A tryptophan on a β-strand is the most distinctive residue of the site examined here, a patch of strands, helix and loops on a pyridoxamine 5'-phosphate oxidase family protein from Microbacterium.

The target's sequence: MIRTLSEQESLDLLPSASVGRLGFVDGGEVQIIPANYTVEDRGVLVVRTSSDGILSRLAHASPRVAFEVDYHDDHRGVGWSVLMNGSLRAVDDDEESPHVDSHRVIPWAGTSRTLRLRFRAQRVTGRQVRRVRDPLAEDD

The starting design, a helical minibinder of 80 residues: HIEFSDEEERFLRILRRELRRLEERGASIPEVAQRALRMTKAHARLFSEGEEEEEREEERLRDAVERILVEVQREVREEQ

All structures and binding changes described here are computed predictions, not bench measurements. Each variant mutates the incumbent, the best binder so far, and is compared with it. Mutations carry forward only when a variant becomes the new incumbent.

Is the interaction with the target likely to be reinforced by R38H, R45P and F47S? All three lie in the binder's second helix and have no assignable contacts, because the starting design has no reliable placement on the target. No, it is likely undermined. The variant cannot be placed either. Proline may disrupt the helix, but its effect is inseparable from those of the other mutations.

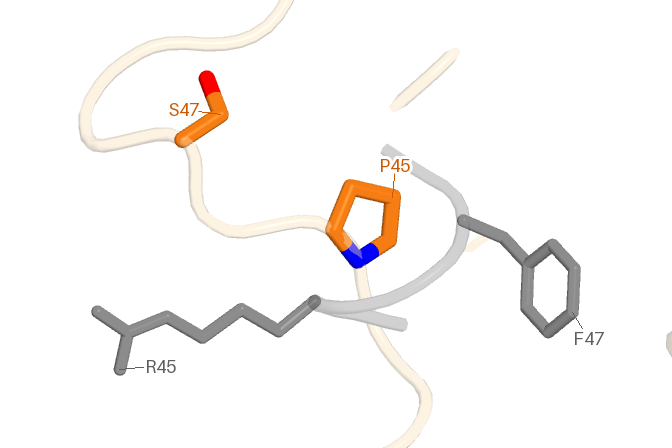
F47S and R45P, with the old binder laid onto the new pose; old side chains are gray, new ones orange and target residues blue, though none is near enough to draw here. The close-ups each come from a single predicted structure, whose polar contacts are dashed; only those that persist from model to model count as bonds in the text.

Is R21E, a charge reversal in the first helix, likely to make the binder stickier toward the target? The arginine has no identifiable partner in the starting design. No, the binder is likely less sticky. Its position remains uncertain, so contacts cannot explain the decline.

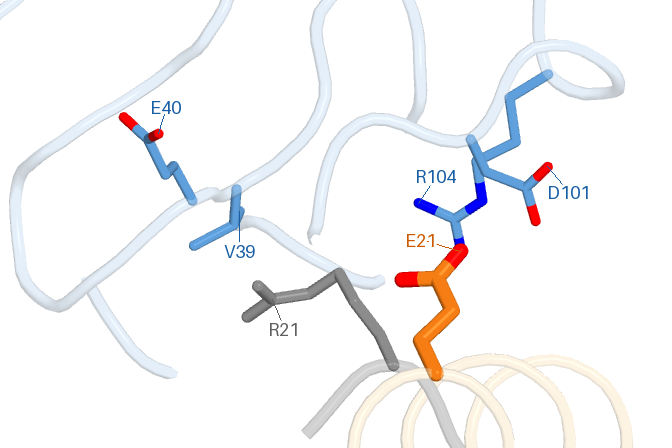
R21E, shown with target V39, E40, D101 and R104.

Is binding lost with S5D, in the binder's opening loop, together with E7N and E18H in the first helix? None of the original residues has dependable contacts. No, predicted binding is gained, and this variant becomes the incumbent. The binder now docks in a defined way: D5 forms a salt bridge with target R76, N7 rests against that same arginine, and H18 lies on target P15 and V39. A matched charge and the removal of an acid from a nonpolar patch could both help, but no single mutation can be credited.

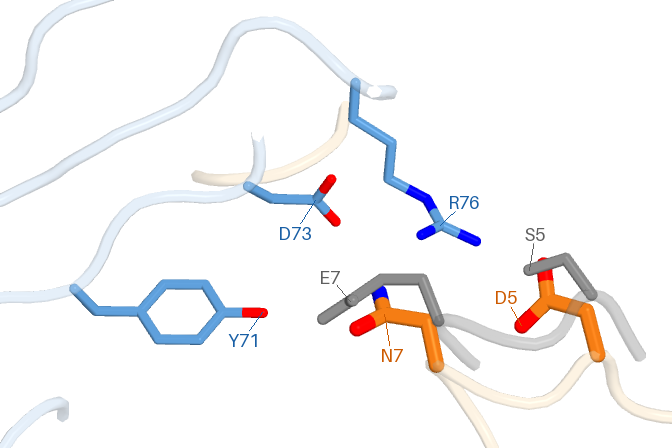
E7N and S5D, shown with target Y71, D73 and R76.

Would H18F, R45V and L46Y be a gain or a loss for binding? Binder H18 touches target P15 and V39. Binder R45 pairs with target E9 while lying against the like-charged R3, and binder L46 nestles among target V78, W80 and Q128, with a backbone hydrogen bond to R130. They are a large predicted loss. The variant no longer docks convincingly, perhaps through a lost salt bridge or crowding by the new rings.

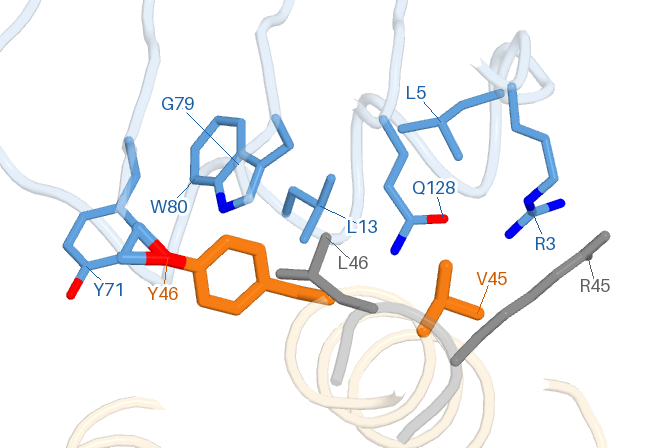
L46Y and R45V amid target residues including R3, L13, W80 and Q128.

What happens to affinity when R45W alone replaces the arginine that contacts target E9 and R3? Predicted affinity falls sharply, and the binder's placement becomes unreliable. The salt bridge to E9 may be worth more than any relief from repulsion by R3, or the bulky indole may simply not fit.

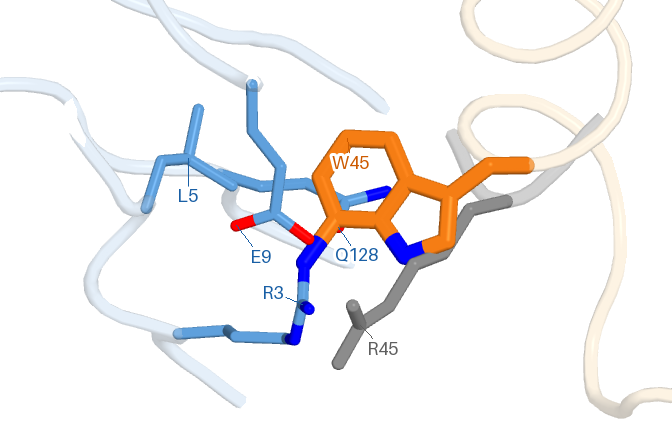
R45W, shown with target R3, L5, E9 and Q128.

Is the interaction likely to be reinforced by R25M? This first-helix arginine leans on target E40 and hydrogen-bonds to its backbone. No, it is likely undermined. Methionine only grazes target V39 and E40, and its side chain cannot donate a hydrogen bond, which may account for the decline.

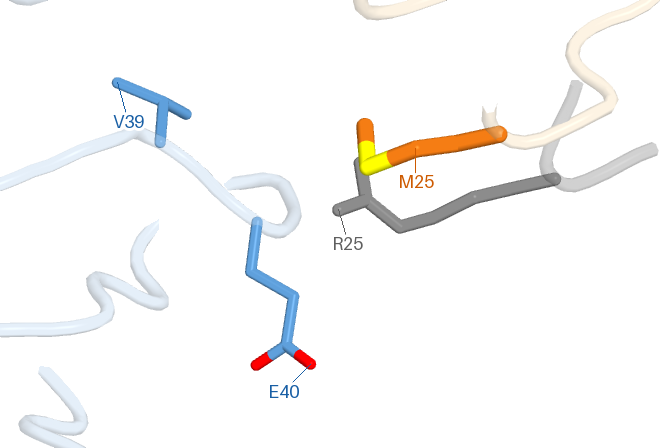
R25M beside target V39 and E40.

Is D6P likely to make the binder stickier? The aspartate, early in the first helix, forms a salt bridge with target R76. No, the binder is likely far less sticky, and it has no clear docking position. Proline removes the charge and constrains the backbone, and either change could loosen the hold on R76.

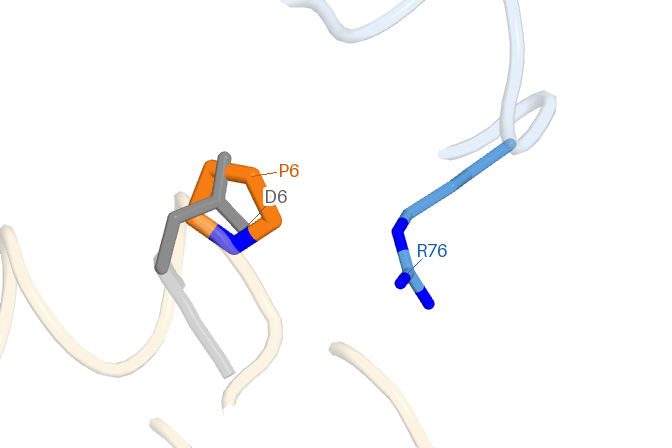
D6P, shown with target R76.

Is binding lost with M39L, A42V and R45K, all in the second helix? The original residues touch, respectively, target P15, target L13, and target E9 and R3. Yes, computed binding declines steeply, leaving no trustworthy arrangement of the two proteins. Each swap looks conservative, so this helix face may be sensitive to shape and reach, though the responsible mutation is unknown.

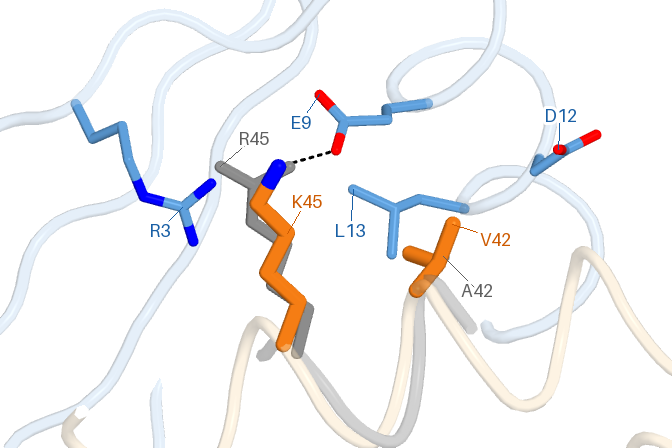
R45K and A42V, shown with target R3, E9, D12 and L13.

Would R25V, R38K and A42V be a gain or a loss for binding? Binder R25 holds target E40, R38 lies along target Q8 and D12, and A42 meets target L13. They are a large modelled loss, and the docking becomes uncertain. A42V is shared with the previous variant, which casts suspicion on the branched valine without isolating it.

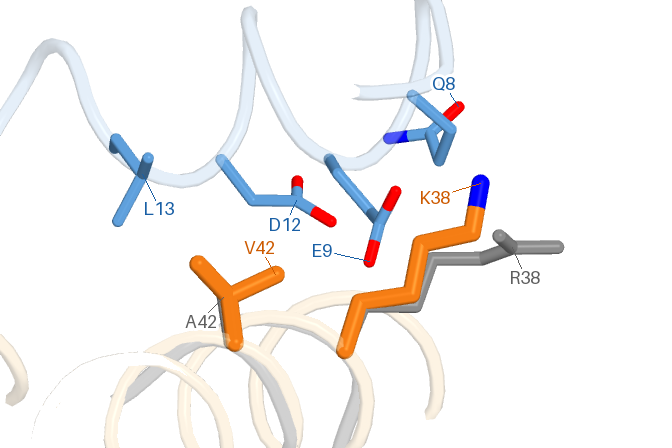
R38K and A42V with target Q8, E9, D12 and L13, the variant laid onto the earlier design's pose.

What happens to affinity when R17Y is introduced into the first helix, where the arginine only brushes target P15? Expected affinity falls a long way, and the binder cannot be placed with confidence. So slight an original contact does not explain so large an effect.

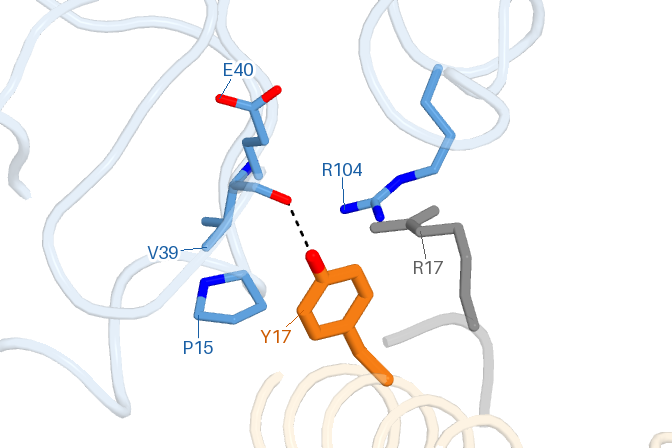
R17Y, shown with target P15, V39, E40 and R104.

Is the interaction likely to be reinforced by L46F? The leucine sits against target V78, W80 and Q128 and makes a backbone hydrogen bond to R130. No, it is likely undermined severely. As with the variant containing L46Y, no dependable complex emerges, suggesting that this hydrophobic spot cannot accommodate an aromatic ring from position 46.

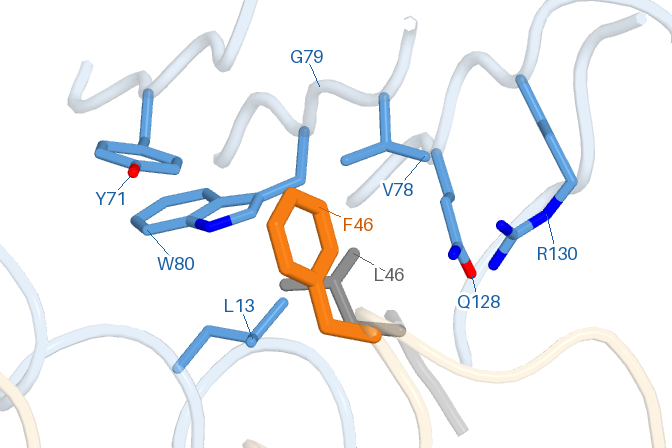
L46F amid target residues including L13, V78, W80, Q128 and R130.

Is R21K likely to make the binder stickier? In the incumbent, this arginine rests on target T38. No, the binder is likely less sticky. Lysine scarcely reaches T38, and a new salt bridge between binder R38 and target D12 does not compensate. Since the charge is kept, arginine's length or flat tip is probably what matters.

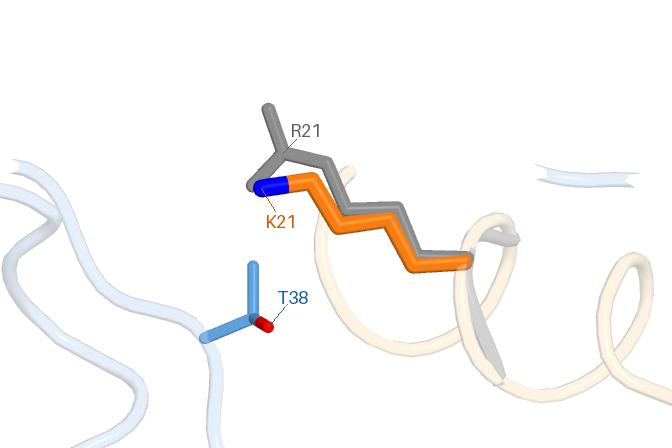
R21K beside target T38, with the old binder laid onto the new pose.

Is binding lost with A42D, which replaces the alanine lying against target L13? Yes, predicted binding declines greatly, and the docking is no longer credible. Aspartate would put extra bulk and a charge against a nonpolar side chain, near the acidic target E9 and D12, which is probably a poor match.

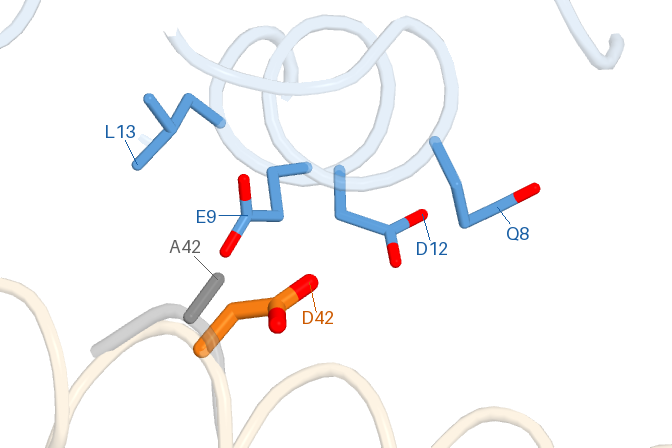
A42D, shown with target Q8, E9, D12 and L13.

Would I14A be a gain or a loss for binding? This first-helix isoleucine contacts target P15 and S16. It is a predicted gain, and the variant becomes the incumbent. Alanine keeps only the S16 contact, while binder R45 stops pressing on target R3. The smaller side chain may let the helices settle more comfortably on the target.

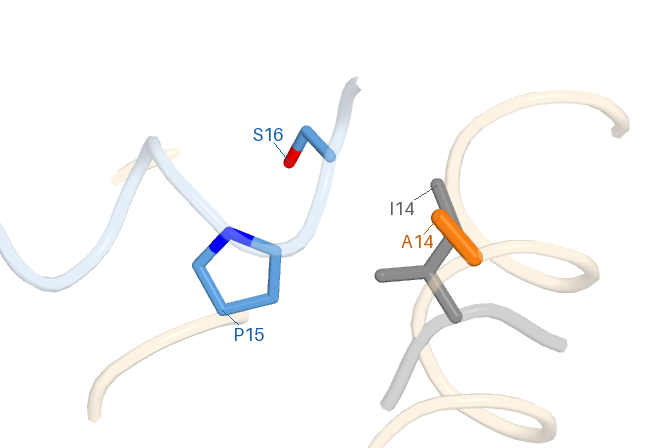
I14A beside target P15 and S16.

What happens to affinity when E54A is introduced into the third helix, where the glutamate has no consistent contact with the target? Computed affinity rises, and E54A joins the incumbent. The alanine has no steady partner either, but binder N7 gains a hydrogen bond to target D73. The benefit is presumably indirect, perhaps through helix stability or overall charge.

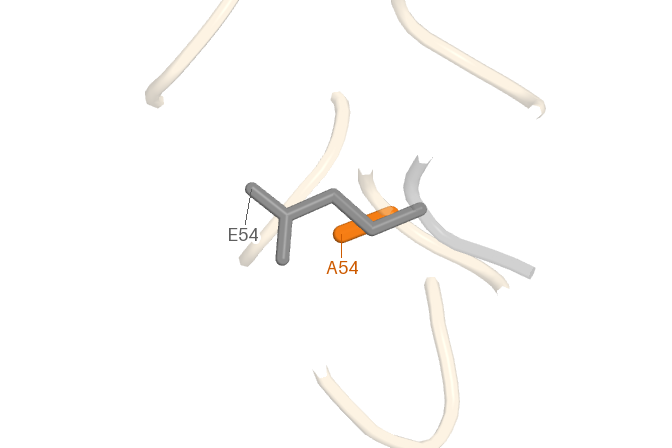
E54A, with no target residue near enough to draw.

Is the interaction likely to be reinforced by L46I? In the current incumbent, the leucine touches target L13 and W80 and makes a backbone hydrogen bond to Q128. Yes, it is likely reinforced, and this variant takes over as incumbent. Isoleucine keeps those contacts and adds packing against target L5 and Q128. Binder F47 now meets target W80, and binder R38 shifts from target Q8 to D12. Leucine and isoleucine are the same size, so the branching pattern probably gives the better fit.

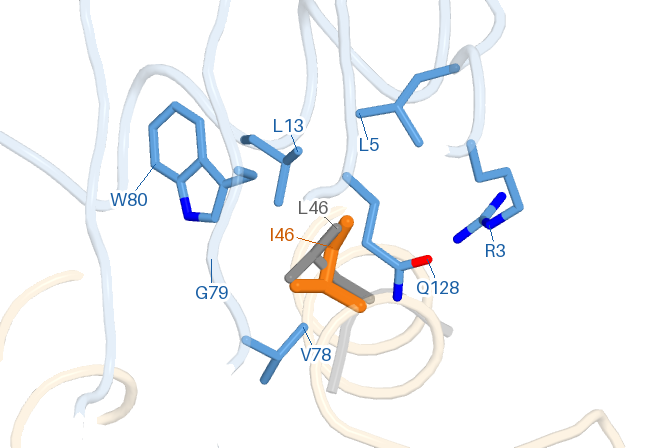
L46I amid target residues including L5, L13, W80 and Q128.

Is R38A likely to make the binder stickier, given that the arginine lies against target D12? No, stickiness is likely about unchanged, and the incumbent stays. Alanine hardly meets D12, which suggests that this contact contributes little.

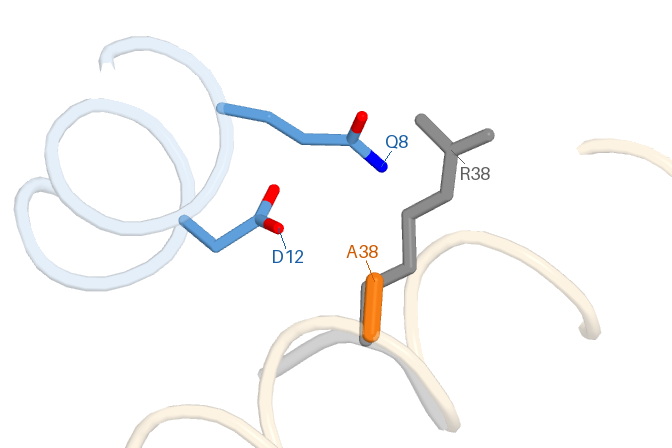
R38A beside target Q8 and D12.

Is binding lost with R25Q, at an arginine that now forms a salt bridge with target E40? No, predicted binding is roughly preserved, though the mutation is not adopted. Glutamine only skims E40, while binder N7 gains a hydrogen bond to target R76. That bond may offset the loss, or a polar residue may suit this position better than methionine, which was tried on an earlier incumbent.

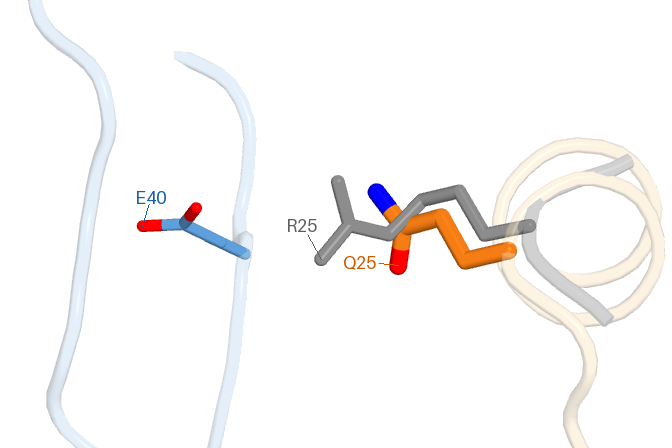
R25Q beside target E40.

Would H18M be a gain or a loss for binding? The histidine spans target P15 and V39. It is predicted to be neither, so the incumbent keeps H18. Methionine retains P15 but not V39, and binder M39 picks up target S16, changes that may roughly cancel.

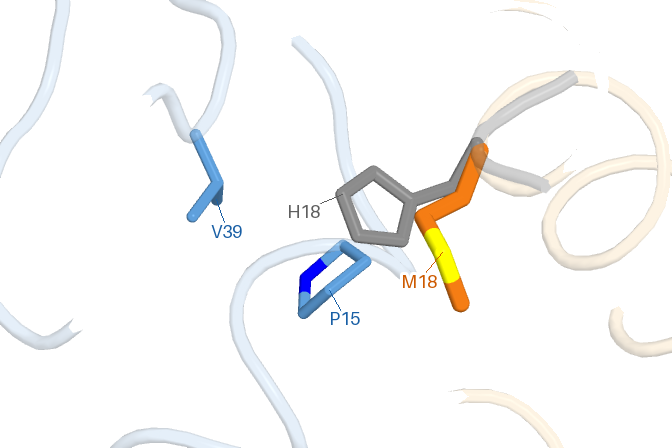
H18M beside target P15 and V39.

The best design overall carries S5D, E7N, I14A, E18H, L46I and E54A. It has a confidently modelled interface and is predicted to bind far better than the start.

Its sequence: HIEFDDNEERFLRALRRHLRRLEERGASIPEVAQRALRMTKAHARIFSEGEEEAEREEERLRDAVERILVEVQREVREEQ

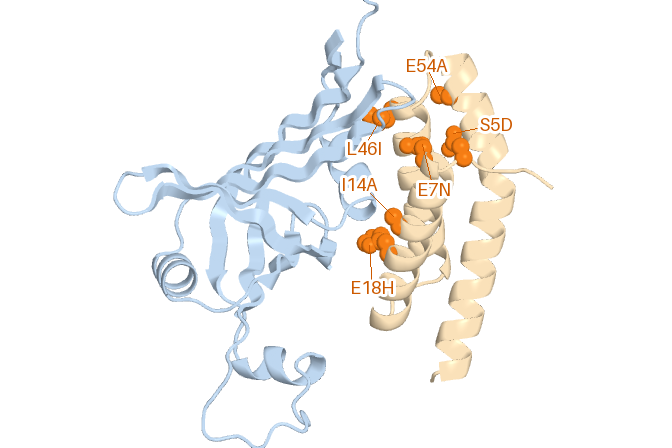
The whole final complex, with the target pale blue, the binder pale orange and side chains that differ from the start as orange spheres.

The predictions favor a binder whose second helix fits closely against target L13 and W80. Position 46 does best with isoleucine and poorly with an aromatic ring, while neighboring F47 lies against target Y71, R76, V78 and W80. Small, nonpolar alanine suits position 42, and arginine at 45 supplies a salt bridge to target E9. In the following loop, binder S48 and E49 engage target R130.

Around the start of the first helix, the favored residues are acidic or polar: aspartates at 5 and 6 for target R76, and N7 for target D73 and R76. Farther along, the predictions prefer alanine at 14 against target S16, histidine or methionine at 18 against target P15, and arginine at 21 against target T38. Arginine at 17 and alanine at 54 are also favored, for reasons direct contacts do not reveal. There is some freedom at 25, which accepts arginine or glutamine, and at 38, which accepts alanine. The changes to avoid, as modelled, are proline at 6, tyrosine at 17, lysine or glutamate at 21, methionine at 25, aspartate and possibly valine at 42, and aromatic bulk at 45 or 46.